The target is an acetyltransferase (GNAT) family protein from Pseudarcicella hirudinis, and the binder is a minibinder of 81 residues.

Target sequence: MSLSPQIIKVDSNENHLLSQLCNRIYRQHFPYLWDEGGLEWYTQKVYAPEVLKLEIEHPNTDFFFMKMGNEPVGYIKLNYTFGKDPEGMEVERIYFLEEFAGQGLGKKMILFAFDSARSLGKSCIYLKVMDSSANSIAFYQKTGFEIISNFRLDDEFRLMKSELRGMHLMKKTL

Starting binder sequence: MKAKIELILRIEKDKDGDEYYLVSAKVTLPDGKEIYFYMEGPFDTKGEAEKAFEEMLKDVLKSIGKSKEEVEITKKEVEVR

Computed backbone of the complex, before any changes:
Amino acid sequence: MSLSPQIIKVDSNENHLLSQLCNRIYRQHFPYLWDEGGLEWYTQKVYAPEVLKLEIEHPNTDFFFMKMGNEPVGYIKLNYTFGKDPEGMEVERIYFLEEFAGQGLGKKMILFAFDSARSLGKSCIYLKVMDSSANSIAFYQKTGFEIISNFRLDDEFRLMKSELRGMHLMKKTL
Amino acid sequence: MKAKIELILRIEKDKDGDEYYLVSAKVTLPDGKEIYFYMEGPFDTKGEAEKAFEEMLKDVLKSIGKSKEEVEITKKEVEVR
């Protein structure tokens, strides 16, 4: 009998485990975004163990695993400020291994994010999502997020396919 | 020192002012590590949410390998807008 999913804060000594999970998830879901070399550039930029260790240790950022038993199957990255809005929190990343899709894990993790924001006295939560990700947008709308602006990823992302750089900024009031 | 299990009932209101209930648990292990659990909910009545607490407690105890006598259990209600 399987155990209920656990949400557990990632410790700084777990940066290699987090890196392995992040890389595996990203390569399952997002290789199609990139022209040649882009996938390696992006994953080395954001998911290298030493990069993640600095982020785990940053006072404005926490990562949490979702674990089934002892196995991490997904994660969330929370930033406790968003831009110039000190009353906002950001869900920067929320992703799960493809093998665990359709099990309600995303709903459980986003509810955790809402409770985290409330316990810290935040009035709203933000996230950014690719405007081509219709299923994700629908999921976020069902949980109370609204699109409040649009933007494009800048020239740093030149190895991402040009037609896929469009983004929505979404906001939920708590 | 015993592990602590905090069963959390969140009371929220929809646009029509009707209450609904969300159920979660927070475990604090003796070393200070925290583990969070969420039911998918929501629940329409407090009675349904209270039954969900019993299911949640069983799952949490199994997950941490403890009996009810080996832990400190509290309940917490949080009313949100």
């Amino acid at each position: 009998m399987s155990l209920s999913p656990q949400i557990i804060k990632v410790d700084s000594n777990e940066n290699h485990l987090l890196s392995q999970l992040c890389n595996r998830i990203y390569r399952q879901h997002f290789p199609y975004l990139w022209d040649e070399g882009g996938l390696e550039w992006y994953t080395q930029k954001v998911y290298a163990p030493e990069v993640l260790k600095l982020e785990i240790e940053h006072p404005n950022t926490d990562f949490f695993f979702m674990k089934m038993g002892n196995e991490p199957v997904g994660y969330i990255k929370l930033n406790y400020t968003f831009g110039k809005d000190p009353e906002g929190m950001e869900v920067e990343r929320i992703y799960f291994l493809e093998e665990f899709a359709g099990q309600g894990l995303g709903k459980k993790m986003i509810l955790f994010a809402f409770d985290s924001a409330r316990s810290l006295g935040k009035s709203c939560i933000y996230l950014k999502v690719m405007d081509s990700s219709a299923n994700s947008i629908a999921f976020y709308q069902k949980t109370g997020f609204e699109i409040i602006s649009n933007f494009r990823l800048d020239d740093e992302f030149r190895l991402m396919k040009s037609e896929l750089r469009g983004m929505h900024l979404m906001k939920k009031t708590l | 020192m015993k592990a602590k299990i905090e069963l959390i009932l969140r009371i929220e209101k929809d646009k029509d002012g009707d209450e609904y209930y969300l159920v979660s648990a927070k475990v604090t292990l003796p070393d200070g590590k925290e583990i969070y659990f969420y039911m998918e909910g929501p629940f329409d009545t407090k009675g349904e949410a209270e039954k969900a607490f019993e299911e949640m407690l069983k799952d949490v105890l199994k997950s941490i390998g403890k009996s009810k006598e080996e832990v400190e259990i509290t309940k917490k209600e949080v009313e949100v807008r």

Nothing here was measured in a laboratory: the structures were predicted, and each effect was called from the interface score of a structure prediction model.

The first candidate carried Ser63Leu + Arg81Gln, made on the starting design. It was much less likely to bind, by the model, and the start remained the best design so far. Ser63, on the binder's helix, had hydrogen-bonded to the target's Gln6, while Arg81, at the chain's end, only grazed the target's Leu174. The variant was not placed reliably, so its new contacts cannot be read. Leucine cannot replace serine's side-chain hydrogen bond, which may have contributed, though the two edits were not separated.

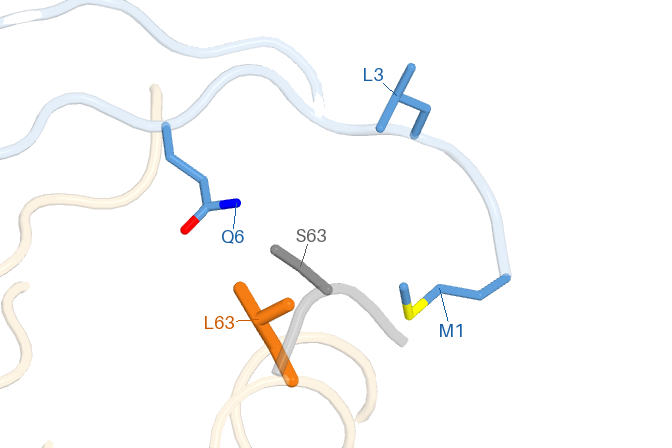
Close-up of Ser63Leu, with the old side chain in gray, the new one in orange and the target's Met1, Leu3 and Gln6 in blue. Each close-up shows one of several predicted models, with close polar atoms joined by dashes; only those that persist from model to model count as bonds in the text.

The next candidate combined Tyr36Phe + Met39Asp, and its predicted binding was plainly stronger. Both edits were carried forward. Residue 36 sits on the binder's third strand, where its backbone hydrogen-bonded to the backbone of the target's Ile7 and its ring lay against Ile7 and Phe112. Phenylalanine kept all of this without tyrosine's hydroxyl, which probably suits so greasy a spot. Residue 39, in the following loop, stayed at the margin of Leu111 and now also came near Lys108, whose charge is opposite to aspartate's. The hydrogen bond from Ser63 to Gln6 disappeared, evidently without cancelling the gain. How much each edit contributed is unknown.

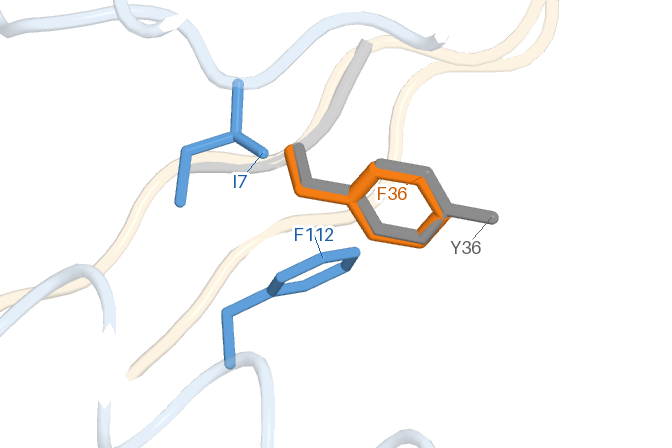
Close-up of Tyr36Phe with the target's Ile7 and Phe112.

Phe36Leu + Asp59Val followed, a pair computed to be strongly unfavorable, and neither edit was kept. Before the change, Phe36 covered the target's Ile7 and Phe112, and Asp59, on the helix, hydrogen-bonded to the target's Ser4. The model gave no dependable placement for the variant. Leucine is greasy but lacks an aromatic ring, and valine cannot form aspartate's side-chain hydrogen bond; either loss could have mattered.

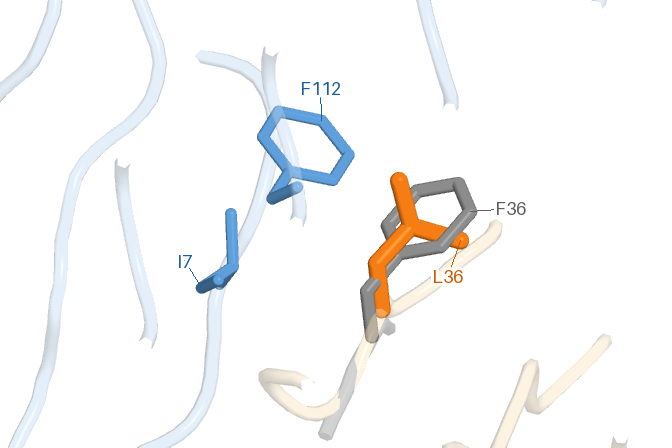
Close-up of Phe36Leu, laid onto the earlier design's pose, with the target's Ile7 and Phe112.

With Glu12Tyr + Ile35Val, the result was a large predicted loss, so the best design so far stood. Glu12, on the first strand, had formed a salt bridge with the target's Arg118; tyrosine still touched and hydrogen-bonded to that arginine, but without a negative charge to pair with it. Val35, on the third strand, still met Gln6 and Ile8 of the target, as isoleucine had. New contacts from Phe37 to Pro5 and from the backbone of Tyr38 to Lys108 did not make up the difference. The missing charge pair is the clearest change, though the smaller side chain at 35 may have shared in the loss.

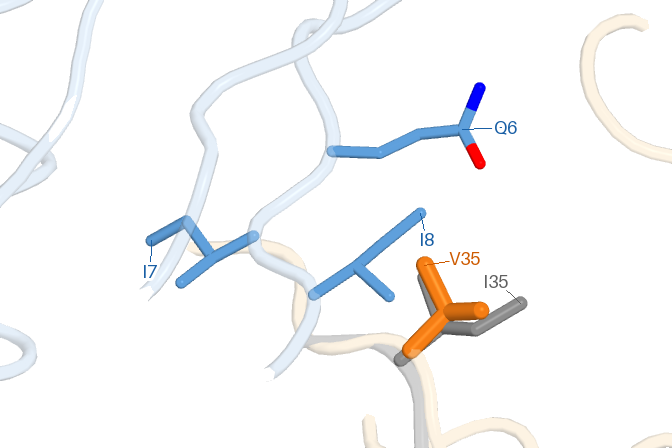
Close-up of Ile35Val with the target's Gln6, Ile7 and Ile8.

The candidate with Phe36Lys + Glu40Tyr was far less likely to bind, according to the model, and was set aside. Phe36 had been lying against the target's Ile7 and Phe112, while Glu40, in the loop after the third strand, touched Lys107 and hydrogen-bonded to it through its backbone. The variant's pose was too uncertain to show what replaced these contacts. A charged lysine is poorly matched to a greasy pocket, and tyrosine brings no negative charge to a lysine; the pair does not show which counted more.

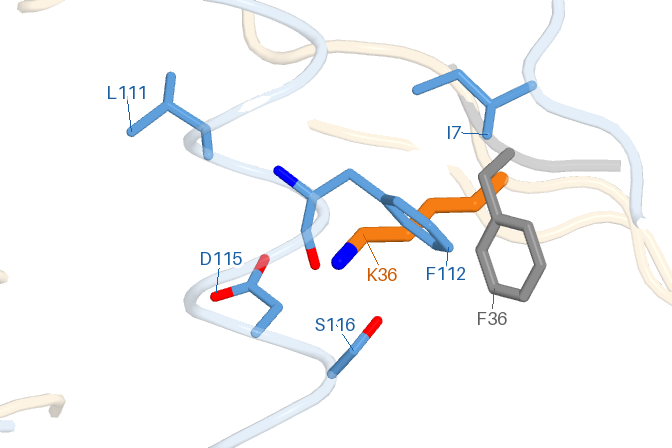
Close-up of Phe36Lys, laid onto the earlier design's pose, with the target's Ile7, Leu111, Phe112, Asp115 and Ser116.

Phe36Ala + Val80Thr came next, and predicted binding was much weaker. The best design so far was unchanged. Alanine kept the backbone hydrogen bond to Ile7 and some contact with Phe112, but its side chain no longer covered Ile7. On the fourth strand, threonine met the target's Arg118 only lightly, where valine had rested against it. The hydrogen bond between Ser63 and Gln6 returned, and the backbone of Tyr38 gained one to Lys108, yet the score fell. The likeliest reason is the greasy surface lost at 36.

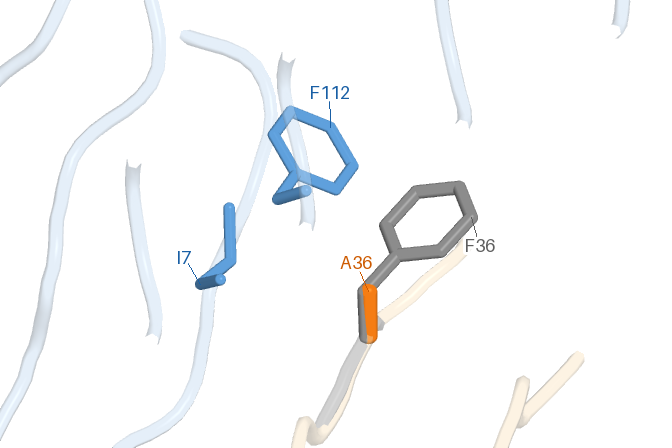
Close-up of Phe36Ala with the target's Ile7 and Phe112.

For Ile35Thr + Asp59Thr, the computed effect was strongly unfavorable, and both edits were dropped. Ile35 had touched Gln6 and Ile8 of the target; threonine, smaller and more polar, kept only Ile8. At 59, threonine still touched Ser4 but lost aspartate's hydrogen bond to it. A new backbone hydrogen bond from Tyr38 to Lys108 was not enough to compensate. Both positions lost contact, so the blame cannot be divided.

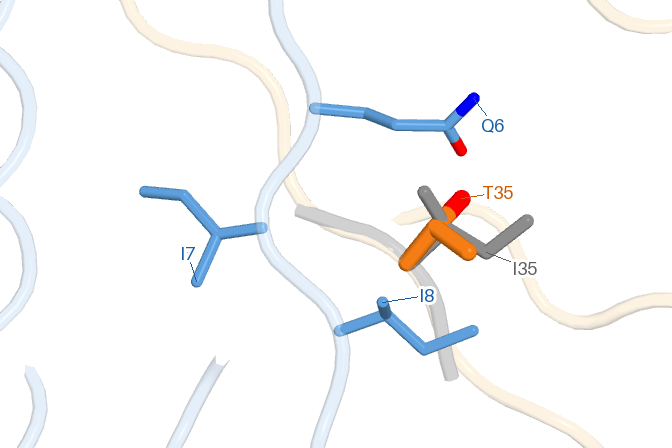
Close-up of Ile35Thr with the target's Gln6, Ile7 and Ile8.

Tyr38Val + Glu40Asn gave another large predicted loss, leaving the best design so far in place. Tyr38, on the third strand, had reached Lys108, Leu111, Phe112 and Asp115 of the target and hydrogen-bonded to Asp115. Valine touched only Leu111 and Phe112, though its backbone hydrogen-bonded to Lys108. Asn40 lost the backbone hydrogen bond to Lys107 and lay against Lys108 instead. Leu22, on the second strand, also lost its contact with Leu111, while Ser63 regained its bond to Gln6. Valine has neither the ring nor the hydroxyl of tyrosine, a probable part of the cost.

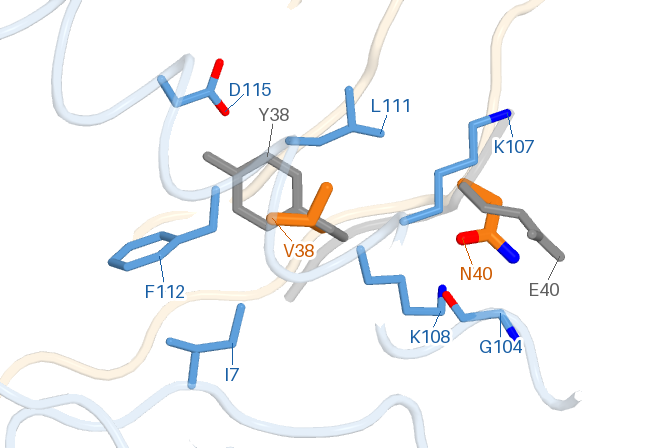
Close-up of Tyr38Val and Glu40Asn with the target's Ile7, Gly104, Lys107, Lys108, Leu111, Phe112 and Asp115.

In the candidate bearing Tyr38Phe + Asp39Asn, predicted binding was again far weaker, and neither edit was adopted. Phenylalanine keeps the ring of Tyr38 but not the hydroxyl needed for its hydrogen bond to the target's Asp115. Asparagine removes the negative charge that had sat near Lys108. No trustworthy pose came out, so these are only plausible causes, and they remain entangled.

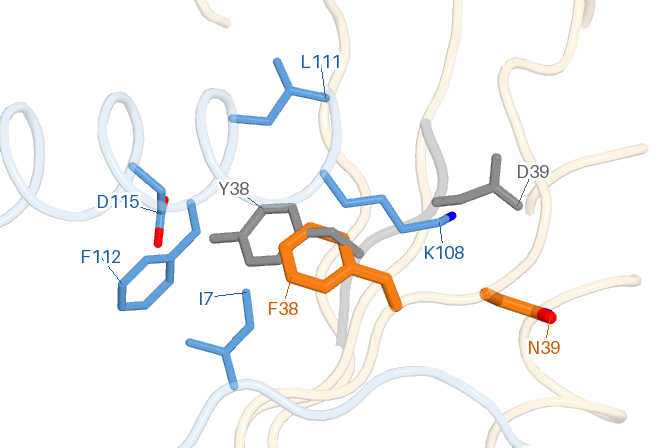
Close-up of Tyr38Phe and Asp39Asn with the target's Ile7, Lys108, Leu111, Phe112 and Asp115.

Leu22Val + Glu34Trp was much less likely to bind, by the model, and the best design so far held its place. Leu22 had touched the target's Leu111, and Glu34, at the third strand, had come only lightly near Ile7 and Ile8. The variant's contacts could not be assigned with confidence. Valine is shorter than leucine and tryptophan far bulkier than glutamate, so a poorer fit is possible at either position.

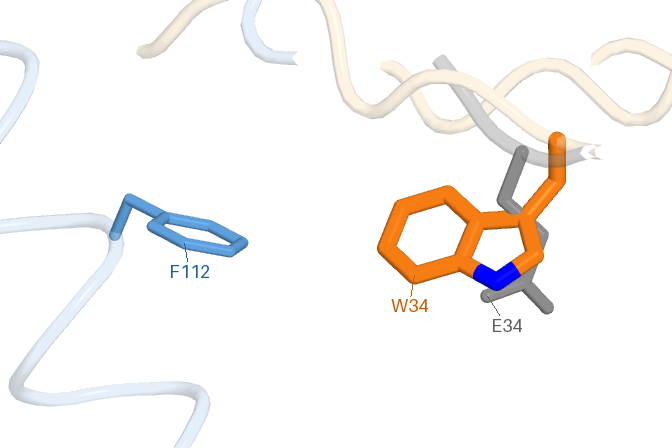
Close-up of Glu34Trp, laid onto the earlier design's pose, with the target's Phe112.

Ile8Thr + Lys58Glu brought a plain predicted gain, and both edits were carried forward. Neither residue, one on the first strand and the other on the helix, had a steady contact with the target before or after. Elsewhere, Arg10 came to rest against the target's Arg118, and Lys62 lost its contact with Leu3. These shifts do not explain the improvement, and the edits were not tried apart.

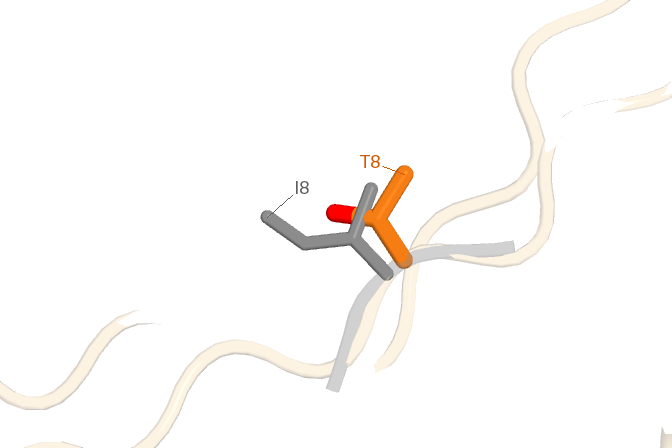
Close-up of Ile8Thr, where no target residue is close enough to be drawn.

Ile35Ser + Phe36Met, built on that updated design, was computed to be strongly unfavorable and went no further. Ser35 still touched Gln6 and Ile8 and even gained a hydrogen bond to Gln6. Met36 kept the backbone bond to Ile7 and contact with Phe112, but no longer covered Ile7. Lys33 formed a salt bridge with the target's Asp11, whereas Glu40 lost its contacts with Lys107 and Arg10 its contact with Arg118. The added polar bonds apparently could not repay the greasy contact that was lost.

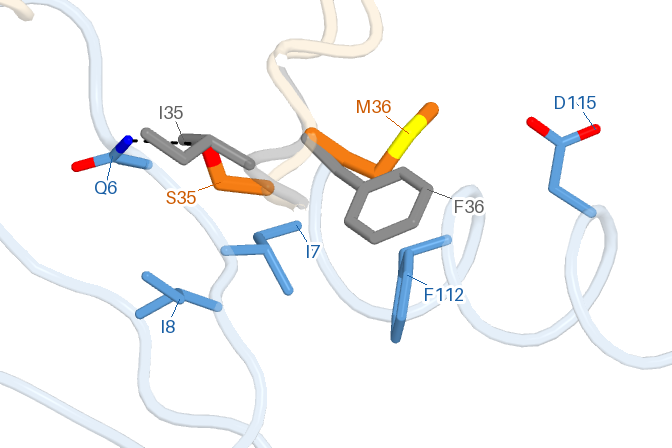
Close-up of Phe36Met and Ile35Ser with the target's Gln6, Ile7, Ile8, Phe112 and Asp115.

Arg10Met + Phe36Ala produced a large predicted loss, and the best design so far was retained. Arg10, on the first strand, had lain against Arg118 despite their like charges; methionine touched Asp115 instead. Ala36 again kept its backbone bond and Phe112 but gave up Ile7. Val80 and Lys62 gained contacts with Arg118 and Leu3. Easing a clash of like charges did not rescue the design, and the small side chain at 36 is a likely reason.

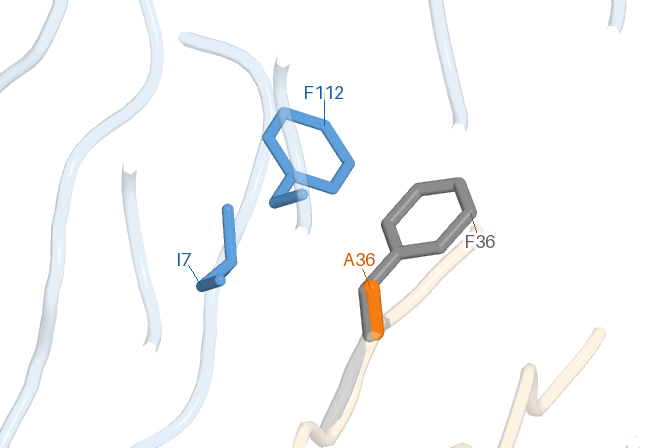
Close-up of Phe36Ala with the target's Ile7 and Phe112.

When Ile35Val + Glu40Met were combined, the model put binding far lower, and neither edit was retained. Ile35 had touched Gln6 and Ile8, and Glu40 had lain against Lys107 and Lys108. The new contacts were not predicted reliably. Methionine lacks the negative charge that suits two lysines, which may have mattered, but valine's smaller size cannot be excluded.

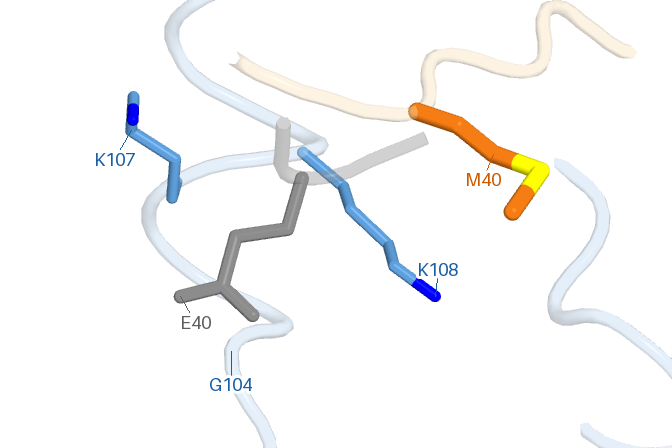
Close-up of Glu40Met, laid onto the earlier design's pose, with the target's Gly104, Lys107 and Lys108.

Arg10Tyr + Tyr38Ile was likewise much less likely to bind, by the model, and was not carried forward. Tyr10 gained contact and a hydrogen bond with Asp115, but Ile38 lost its own bond to that residue, along with side-chain contact with Lys108. It kept Leu111 and Phe112. Glu40 also lost its backbone bond to Lys107. Moving a tyrosine's bond from position 38 to position 10 was evidently no substitute, perhaps because isoleucine offers only a greasy surface.

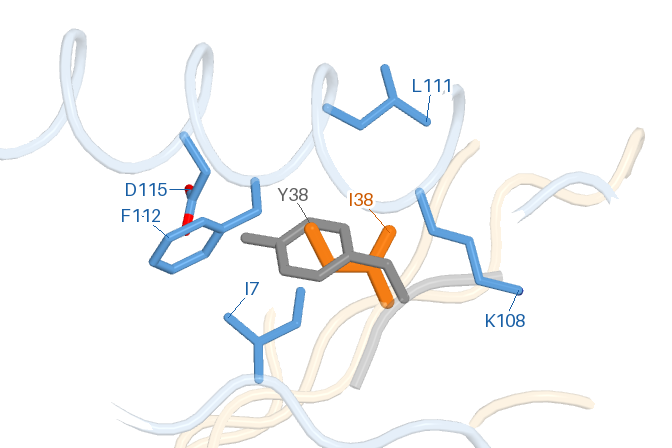
Close-up of Tyr38Ile with the target's Ile7, Lys108, Leu111, Phe112 and Asp115.

The overall best design therefore carried Ile8Thr, Tyr36Phe, Met39Asp and Lys58Glu, and its predicted binding was far stronger than that of the start.

Final binder sequence: MKAKIELTLRIEKDKDGDEYYLVSAKVTLPDGKEIFFYDEGPFDTKGEAEKAFEEMLEDVLKSIGKSKEEVEITKKEVEVR

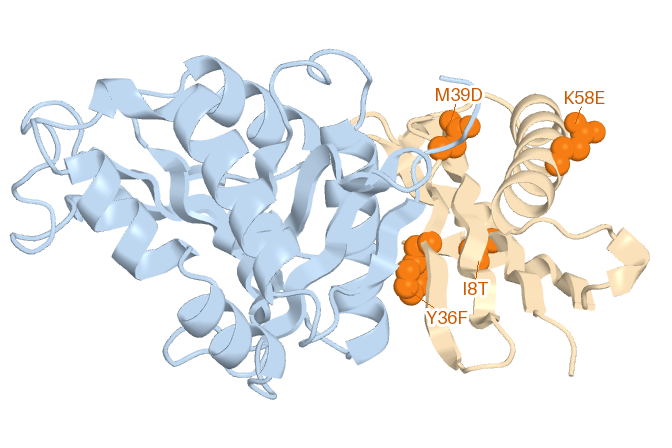
The whole final complex, with the target in pale blue, the binder in pale orange and the side chains that differ from the start as orange spheres.

Taken together, the predictions favored a binder whose third strand lies along the target's Ile7 and presents an aromatic, greasy side chain at position 36, over Ile7 and Phe112. Leucine, lysine, methionine and alanine there all accompanied large losses, alanine with two different partners. Position 38 favored tyrosine, which combines a ring for Leu111 and Phe112 with a hydroxyl for Asp115; valine, phenylalanine and isoleucine all fared badly. Position 35 favored isoleucine against Gln6 and Ile8, since valine, threonine and serine appeared only in losing pairs.

Around this greasy center, the predictions favored negative charge facing the target's basic residues: glutamate at 12 for Arg118 and at 40 near Lys107 and Lys108, with aspartate at 39 a less certain case. Aspartate at 59, near Ser4, and leucine at 22, against Leu111, also looked worth keeping. Every one of these edits was made in a pair, so the lessons are strongest where several replacements failed alike, at 35, 36, 38 and 40. Arginine at 10 remains unsettled, because both its replacements came with damaging company. What to avoid, by these predictions, is shrinking or charging position 36, stripping the ring or hydroxyl from 38, and giving up acidic side chains beside the target's lysines and arginine.